# Reshaping a minibinder's interface with a DNA-invertase

The target is the putative DNA-invertase from lambdoid prophage Rac, from Georgenia.

Target sequence: MTRLGYVRVDRLGDDDSDQHEALRRAGVRRANIFTDTASSTTTASSRPGWRLLLEELRPGDTVVVSRLSTLGGDPTDVALTLGALELMGASVRAVHEGLDTGERPGPTLEALAVMLAPSPPTLKPSAA

Starting binder: SLSEEEKAELLEQLERDKEAYKEAVRRGASKEEIDEAFENALDSFIEYVVHQIPSPQQKKSFVRIIEQLLIVKPIENIEGYKERLREIEEQ

Structure prediction before any mutation:
């Protein structure tokens, strides 16, 4: 069981020190941190650091990020990425949110998928 | 749209297929057994999710996430998955 960390910044040279500190406090070794310079709007498949992380990933490992938004800028991307990592047998820990999907794997995926699905009756955009 | 019973059944199948893949890898099963177990889990994942994401944006996100799995996992029926992903995105 290994903790693999992922760090992502939008532009080369952006400050990533907060992400690295969060991963360090979560016990992620520096050698197990994978990094990308890619906007939150790019697909995960176009991120070489993420691909290397997935290649190293084994069932029972934990993927650690500072925030869920590191996985994607859209809540749908985040939810489905969490599901894909569970499919590969991995847990996800988001340090800032205090999330650890290893504690309750089954209901997490269902809850995320339902919460992100559009609901026409509740989509009344009236603030009044 | 899926009933709550259908969602629960698909989730249970997904959990079983996910655990079977994890166990096959841990035990050092043959390449064929490991690859088949992963494809079973991938099929169950697609079925669990696809009917719960009606918007085009959610479908696009899902397709892209599955594409990343196809890059890192050698899939025997890769063309079948590519066709399935096109179909999902076009709905």
């Amino acid at each position: 069981m290994t903790r693999l960390g992922y760090v992502r910044v939008d532009r080369l040279g952006d400050d990533d020190s907060d992400q690295h500190e969060a991963l360090r406090r979560a016990g992620v070794r520096r050698a197990n941190i994978f990094t990308d310079t890619a906007s939150s709007t790019t697909t995960a498949s176009s991120r070489p650091g993420w691909r290397l992380l997935l290649e190293e990933l084994r069932p029972g490992d934990t993927v650690v990020v500072s925030r869920l938004s590191t996985l994607g800028g859209d809540p749908t991307d985040v939810a489905l990425t969490l599901g894909a990592l569970e499919l590969m047998g991995a847990s996800v820990r988001a340090v800032h949110e205090g999330l650890d999907t290893g504690e309750r794997p089954g209901p997490t995926l269902e809850a995320l998928a339902v919460m992100l699905a559009p609901s026409p009756p509740t989509l009344k955009p009236s603030a009044a | 749209s899926l009933s709550e019973e259908e969602k629960a059944e698909l989730l249970e199948q997904l959990e079983r297929d996910k655990e079977a893949y994890k166990e096959a890898v841990r035990r050092g099963a043959s390449k064929e057994e490991i690859d088949e177990a992963f494809e079973n889990a991938l099929d169950s994942f697609i079925e669990y999710v696809v009917h719960q994401i009606p918007s085009p944006q959610q479908k696009k996100s899902f397709v892209r996430i599955i594409e990343q799995l196809l890059i890192v996992k050698p899939i025997e029926n890769i063309e079948g998955y590519k066709e399935r992903l096109r179909e999902i995105e076009e709905q």

Every structure here, and every verdict on whether a replacement helps or harms binding, is computed rather than measured.

## The third helix and the flanks of the site

Round 1 makes the binder replacements I65V, Q68L and V72T, and predicted affinity falls sharply. In the starting binder's third helix, Ile65 rests on target Leu80, Gln68 on target Ala44 and Leu54, and Val72 on target Leu54 and Glu55. Shrinking one hydrophobic side chain and making another polar may loosen this packing, but the variant has no reliable pose to inspect. The starting design remains the incumbent, the best so far and the basis for the next round.

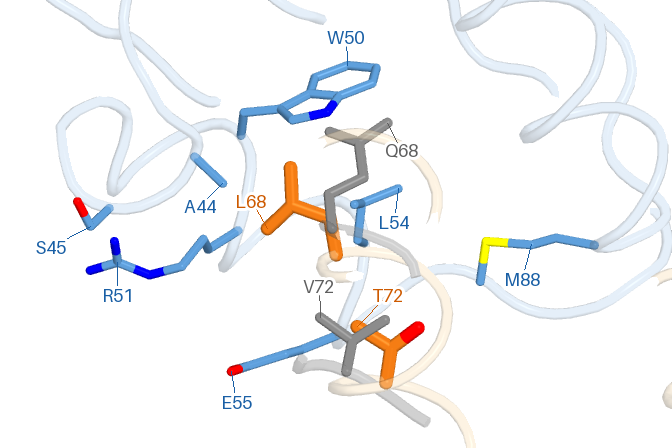
Q68L and V72T beside target Ala44, Leu54 and Glu55, with old side chains gray, new ones orange and target residues blue. Dashes in these pictures mark polar contacts in a single prediction; the text counts only contacts that most of the models share.

Round 2 combines K22L, Q68L and I71K, which are predicted to weaken binding greatly. Binder Lys22 originally grazes target Gly89, and binder Ile71 grazes target Arg51. A lysine near that arginine could be repelled, though the variant's placement is too uncertain to confirm it.

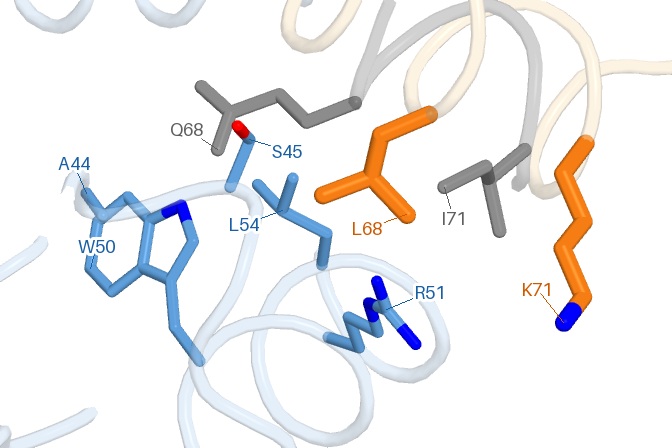
Q68L and I71K near target Ala44, Arg51 and Leu54.

With K22L and Y48K in round 3, the modelled interface deteriorates badly. Binder Leu22 settles against target Gly89, while position 48 makes no lasting contact before or after. The binder shifts, pulling its Phe38 and Leu42 off target Leu87 and its Phe45 off target Ala84. Those hydrophobic losses probably outweigh the local gain.

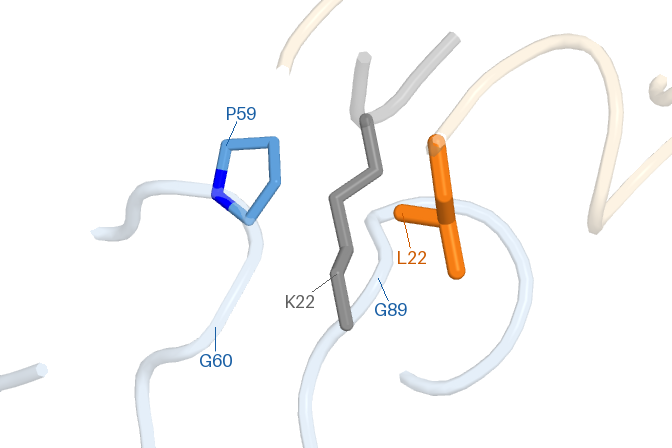
K22L beside target Pro59, Gly60 and Gly89.

Round 4 introduces V25M, Q58E and S61E, giving what is expected to be a much weaker binder. The incumbent's Val25 meets target Pro59, its Gln58 meets target Thr76, and its Ser61 hydrogen-bonds to target Asp77. No dependable pose emerges, but placing glutamates near an aspartate plausibly trades a hydrogen bond for repulsion.

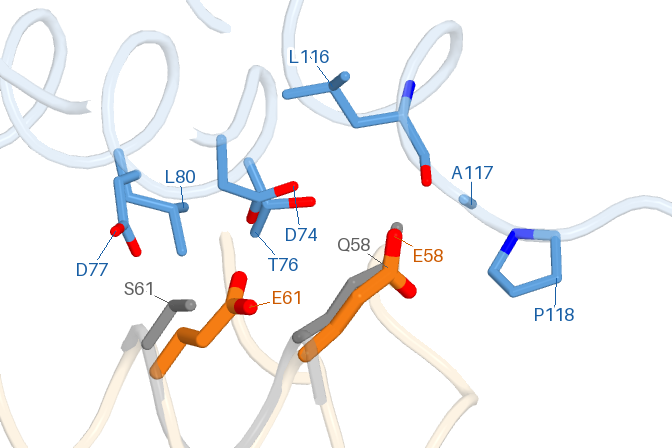
S61E and Q58E, overlaid on the incumbent's pose, near target Thr76 and Asp77.

In round 5, Q68R and L69F are predicted to diminish binding severely. Binder Leu69 normally fits against target Ala84 and Met88. Both replacements add bulk, and arginine brings charge to a position facing target Ala44 and Leu54. Either could disturb the fit, but the variant cannot be placed with confidence.

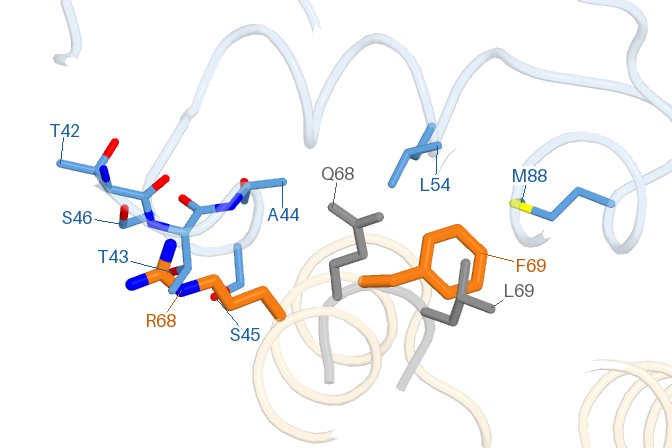
L69F and Q68R, overlaid on the incumbent's pose, near target Ala44, Leu54 and Met88.

## The hydrophobic center and its surroundings

Round 6 pairs F45Y with L69F, and predicted affinity falls. Binder Phe45 lies on target Gly83, Ala84 and Leu87. Tyrosine exchanges the Ala84 contact for target Leu112 and hydrogen-bonds to the backbone of target Leu80, while binder Phe69 additionally reaches target Leu54 and Leu85. These richer contacts do not explain the decline, although crowding is a possibility.

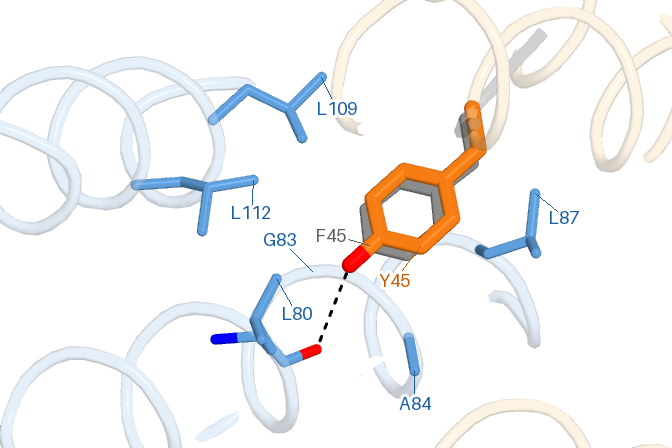
F45Y among target Leu80, Gly83, Ala84, Leu87 and Leu112.

E4Q and Y48M, in round 7, are predicted to weaken binding. Binder position 4 has no persistent contact in either form, and Met48 gains one with target Leu112. Nothing in these contacts accounts for the loss.

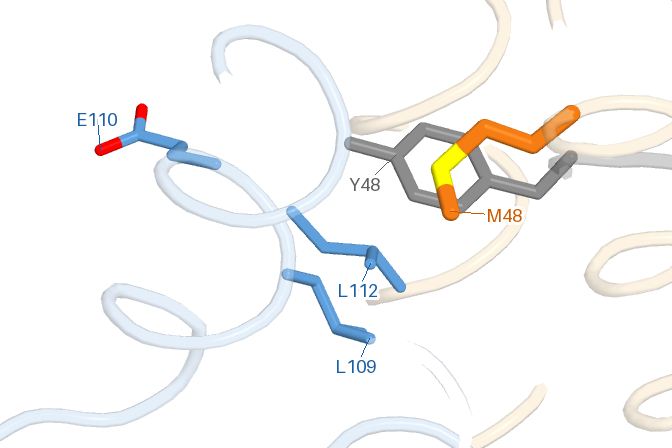
Y48M near target Leu109, Glu110 and Leu112.

Round 8 tries A41V and Q58N, and the modelled interface deteriorates markedly. Binder Ala41 only brushes target Leu87, and binder Gln58 leans on target Thr76. Valine and asparagine both suit helices less well than the residues they replace, a possible cause that cannot be checked without a trustworthy pose.

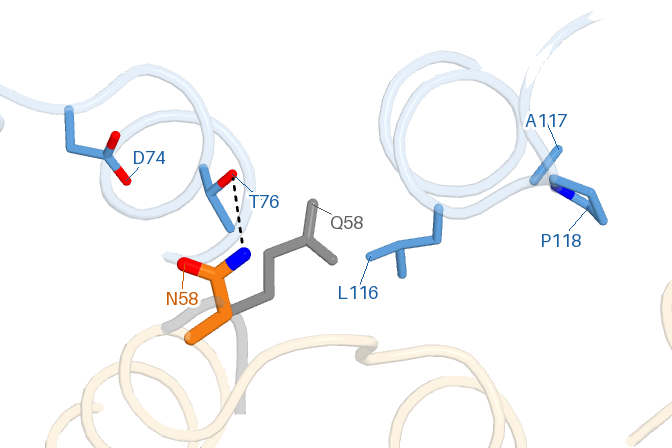
Q58N near target Asp74, Thr76 and Leu116.

Round 9 brings K22M, Q68L and E90A, and predicted affinity drops steeply. The incumbent's Lys22 and Gln68 lie by target Gly89 and Leu54 respectively, while its Glu90 has no stable target partner. The variant finds no convincing pose. Q68L has always come with other replacements, so its own effect is unresolved.

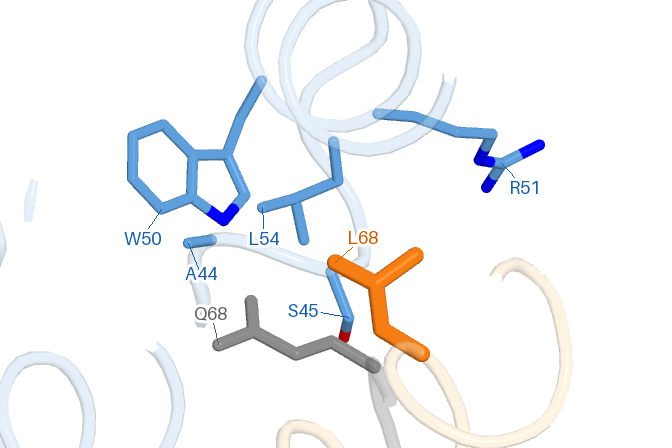
Q68L beside target Ala44, Arg51 and Leu54.

In round 10, Y21M and F38M yield what is expected to be a far weaker binder. The binder's Tyr21 covers target Pro59 and Met88, and its Phe38 covers target Leu87 and Met88. The methionines reach only Leu87, one of them faintly. Binder Leu42 also loses target Leu87, and binder Phe45 loses target Ala84. Broad, rigid rings seem to seat the binder better here than flexible chains.

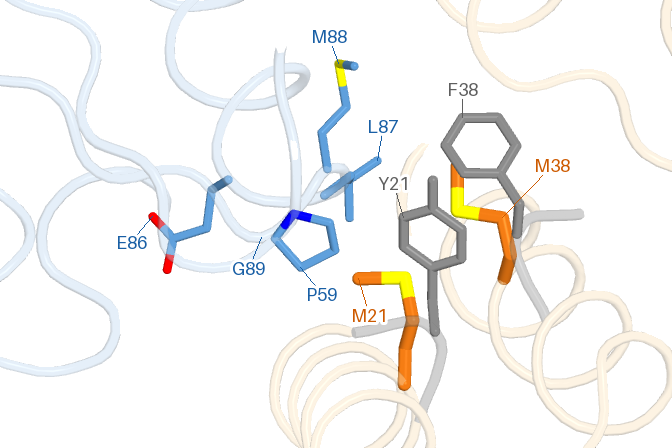
Y21M and F38M against target Pro59, Leu87 and Met88.

## Around target Glu86 and Leu109

Round 11 makes E15L and K22L, which are predicted to strengthen binding greatly. Binder Glu15 sits close to target Glu86, negative beside negative. Leucine removes that charge and nestles against target Leu109 and Glu110. Binder Leu22 makes fuller contact with target Gly89, although binder Leu42 slips from target Leu87.

Exchanging repulsion for hydrophobic packing is the likeliest explanation, but neither replacement is tested alone. Both are carried forward in the new incumbent.

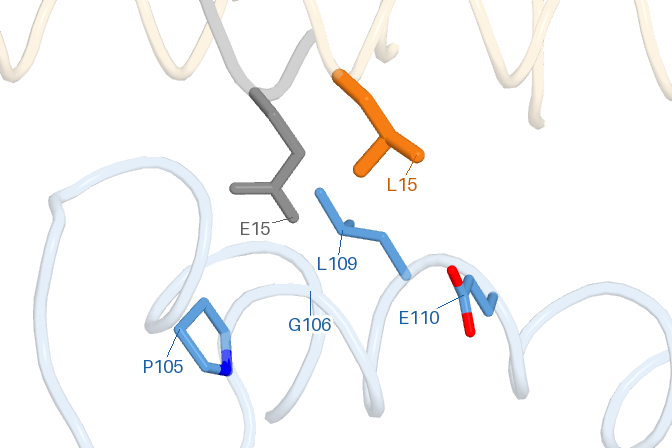
E15L beside target Leu109 and Glu110.

Round 12 adds F45Y, F62T and Q68S to this incumbent, and predicted affinity plunges. Binder Phe45 now spans target Gly83, Ala84, Leu87 and Leu109, binder Phe62 covers target Leu80, and binder Gln68 meets target Ala44. A hydroxyl at the hydrophobic center and smaller polar residues nearby probably undermine the packing, though no reliable pose shows how.

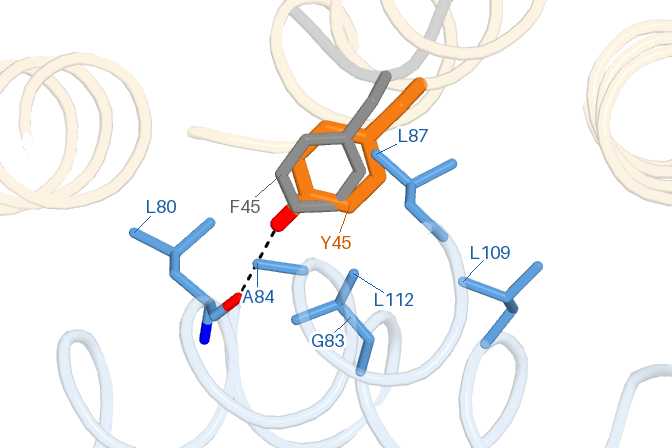
F45Y among target Gly83, Ala84, Leu87 and Leu109.

Y48F and Q52N, in round 13, are predicted to diminish binding substantially. The incumbent's Tyr48 touches target Leu112, and its Gln52 touches target Ala113. Afterwards, binder Phe48 touches both, binder Asn52 moves to target Leu116, and binder Gln68 gains target Ser45. Such modest rearrangements leave the large decline unexplained.

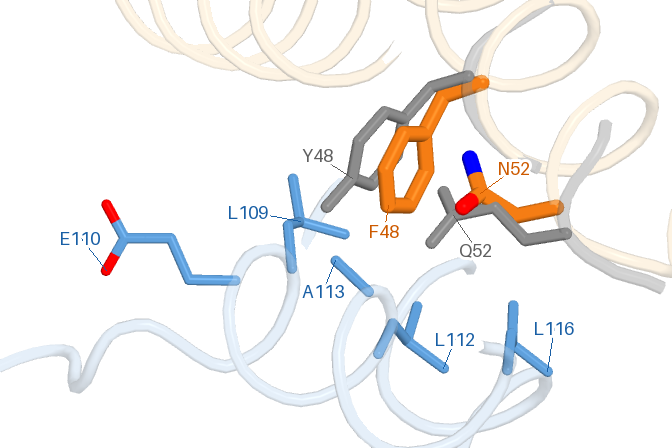
Y48F and Q52N near target Leu112, Ala113 and Leu116.

## The rim and the aromatic patch

With L42A, Q58F and R64I in round 14, the modelled interface deteriorates sharply. Binder position 42 skims target Leu87 either way. However, the binder's Gln58 hydrogen-bonds to target Thr76 and its Arg64 lies against target Thr43, and neither hydrophobic substitute holds a contact. Binder Tyr21 also leaves target Pro59, and binder Gln68 leaves target Ala44. These rim threonines may prefer long polar partners.

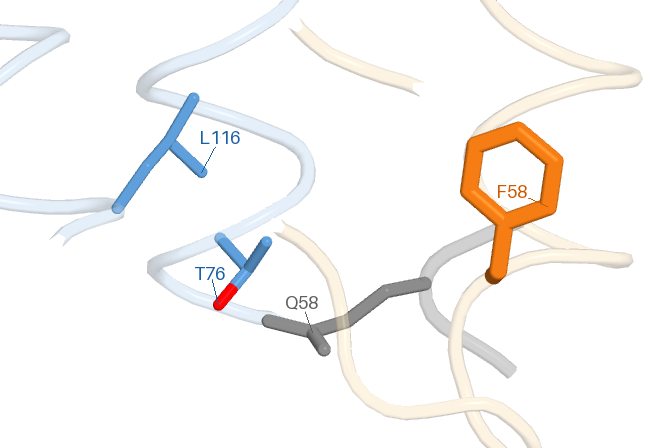
Q58F near target Thr76 and Leu116.

Round 15 tests Y21A and A41L, and the result is expected to be a much weaker binder. Alanine removes the ring that covers target Pro59 and Met88, while leucine adds bulk beside target Leu87. The variant's pose is uncertain, but as in round 10, losing binder Tyr21 is a plausible contributor.

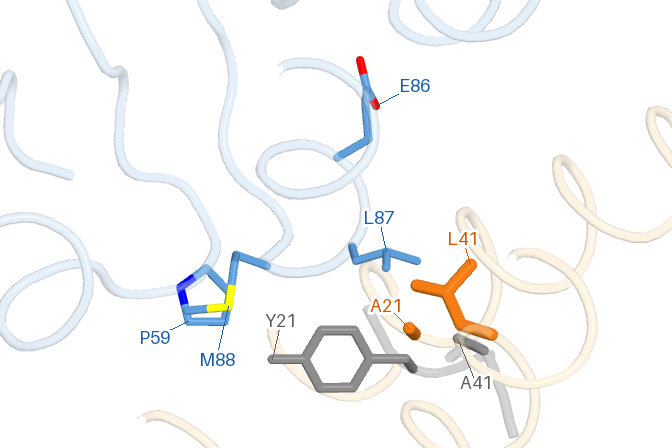
Y21A and A41L near target Pro59, Leu87 and Met88.

Round 16 combines L11M, K18R and F38H, and predicted affinity falls a long way. Binder Lys18 forms a salt bridge with target Glu86 and lies along target Leu87 and Leu109. Arginine keeps only Glu86, hydrogen-bonding to its backbone instead of pairing with its charge. Binder His38 gives up the phenylalanine's hold on target Leu87 and Met88, and binder Met11 retains target Leu109 but not Glu110. Binder Phe45 and Ile71 also lose target Leu109 and Arg51 respectively, so the cost is probably shared.

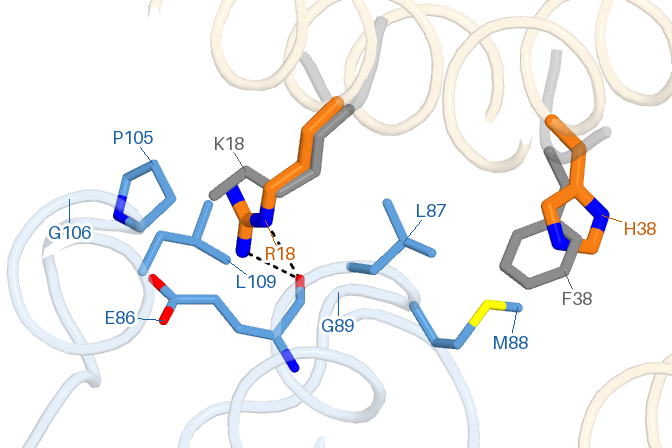
K18R and F38H beside target Glu86, Leu87, Met88 and Leu109.

In round 17, Q52L, I65V and Q68L are predicted to boost binding. Where binder Gln52 meets only target Ala113, leucine also reaches target Leu112 and Leu116. Binder Leu68 extends from target Ala44 to Arg51 and Leu54, and binder Val65 keeps target Leu80, though binder Phe45 loses target Ala84. Wider hydrophobic coverage probably explains the gain, and all three replacements join the incumbent.

I65V and Q68L also appear in round 1, with the opposite outcome, which suggests that companion replacements and the surrounding sequence matter.

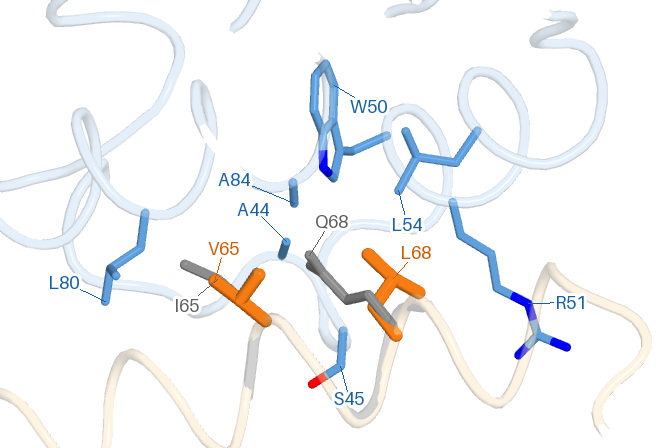
Q68L and I65V beside target Ala44, Arg51, Leu54 and Leu80.

## The whole interface

The best design carries E15L, K22L, Q52L, I65V and Q68L. Its interface is modelled with confidence, and it is expected to be a far stronger binder than the starting design.

Final binder: SLSEEEKAELLEQLLRDKEAYLEAVRRGASKEEIDEAFENALDSFIEYVVHLIPSPQQKKSFVRVIELLLIVKPIENIEGYKERLREIEEQ

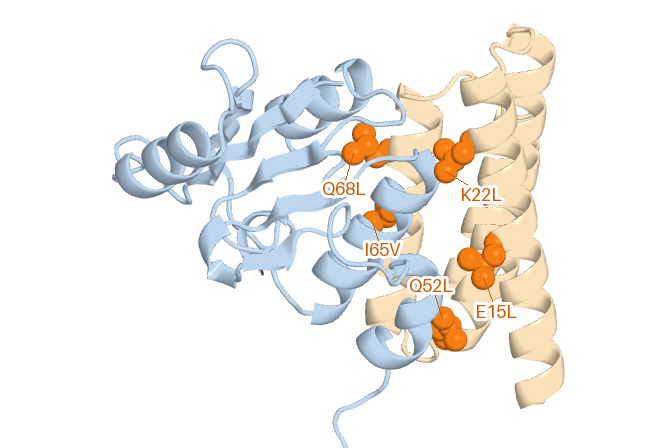
The final complex, with the target pale blue, the binder pale orange and the side chains that differ from the start as orange spheres.

The predictions favor a binder with an aromatic center: Tyr21 over target Pro59 and Met88, Phe38 over target Leu87 and Met88, Phe45 over target Gly83, Leu87 and Leu109, and Phe62 over target Leu80. Around it they favor aliphatic side chains, with binder Leu15 on target Leu109, Leu52 on target Leu112 and Leu116, Leu68 and Val72 on target Leu54, and Leu69 on target Ala84 and Met88. Polar binder residues are favored where they have partners: Lys18 with target Glu86, Gln58 with target Thr76, Ser61 with target Asp77, and Arg64 with target Thr43.

Although replacements are only compared in groups, the predictions argue against acidic side chains near target Glu86 or Asp77, against shrinking the aromatic residues or making them more polar, and against hydrophobic replacements at binder positions 58 and 64.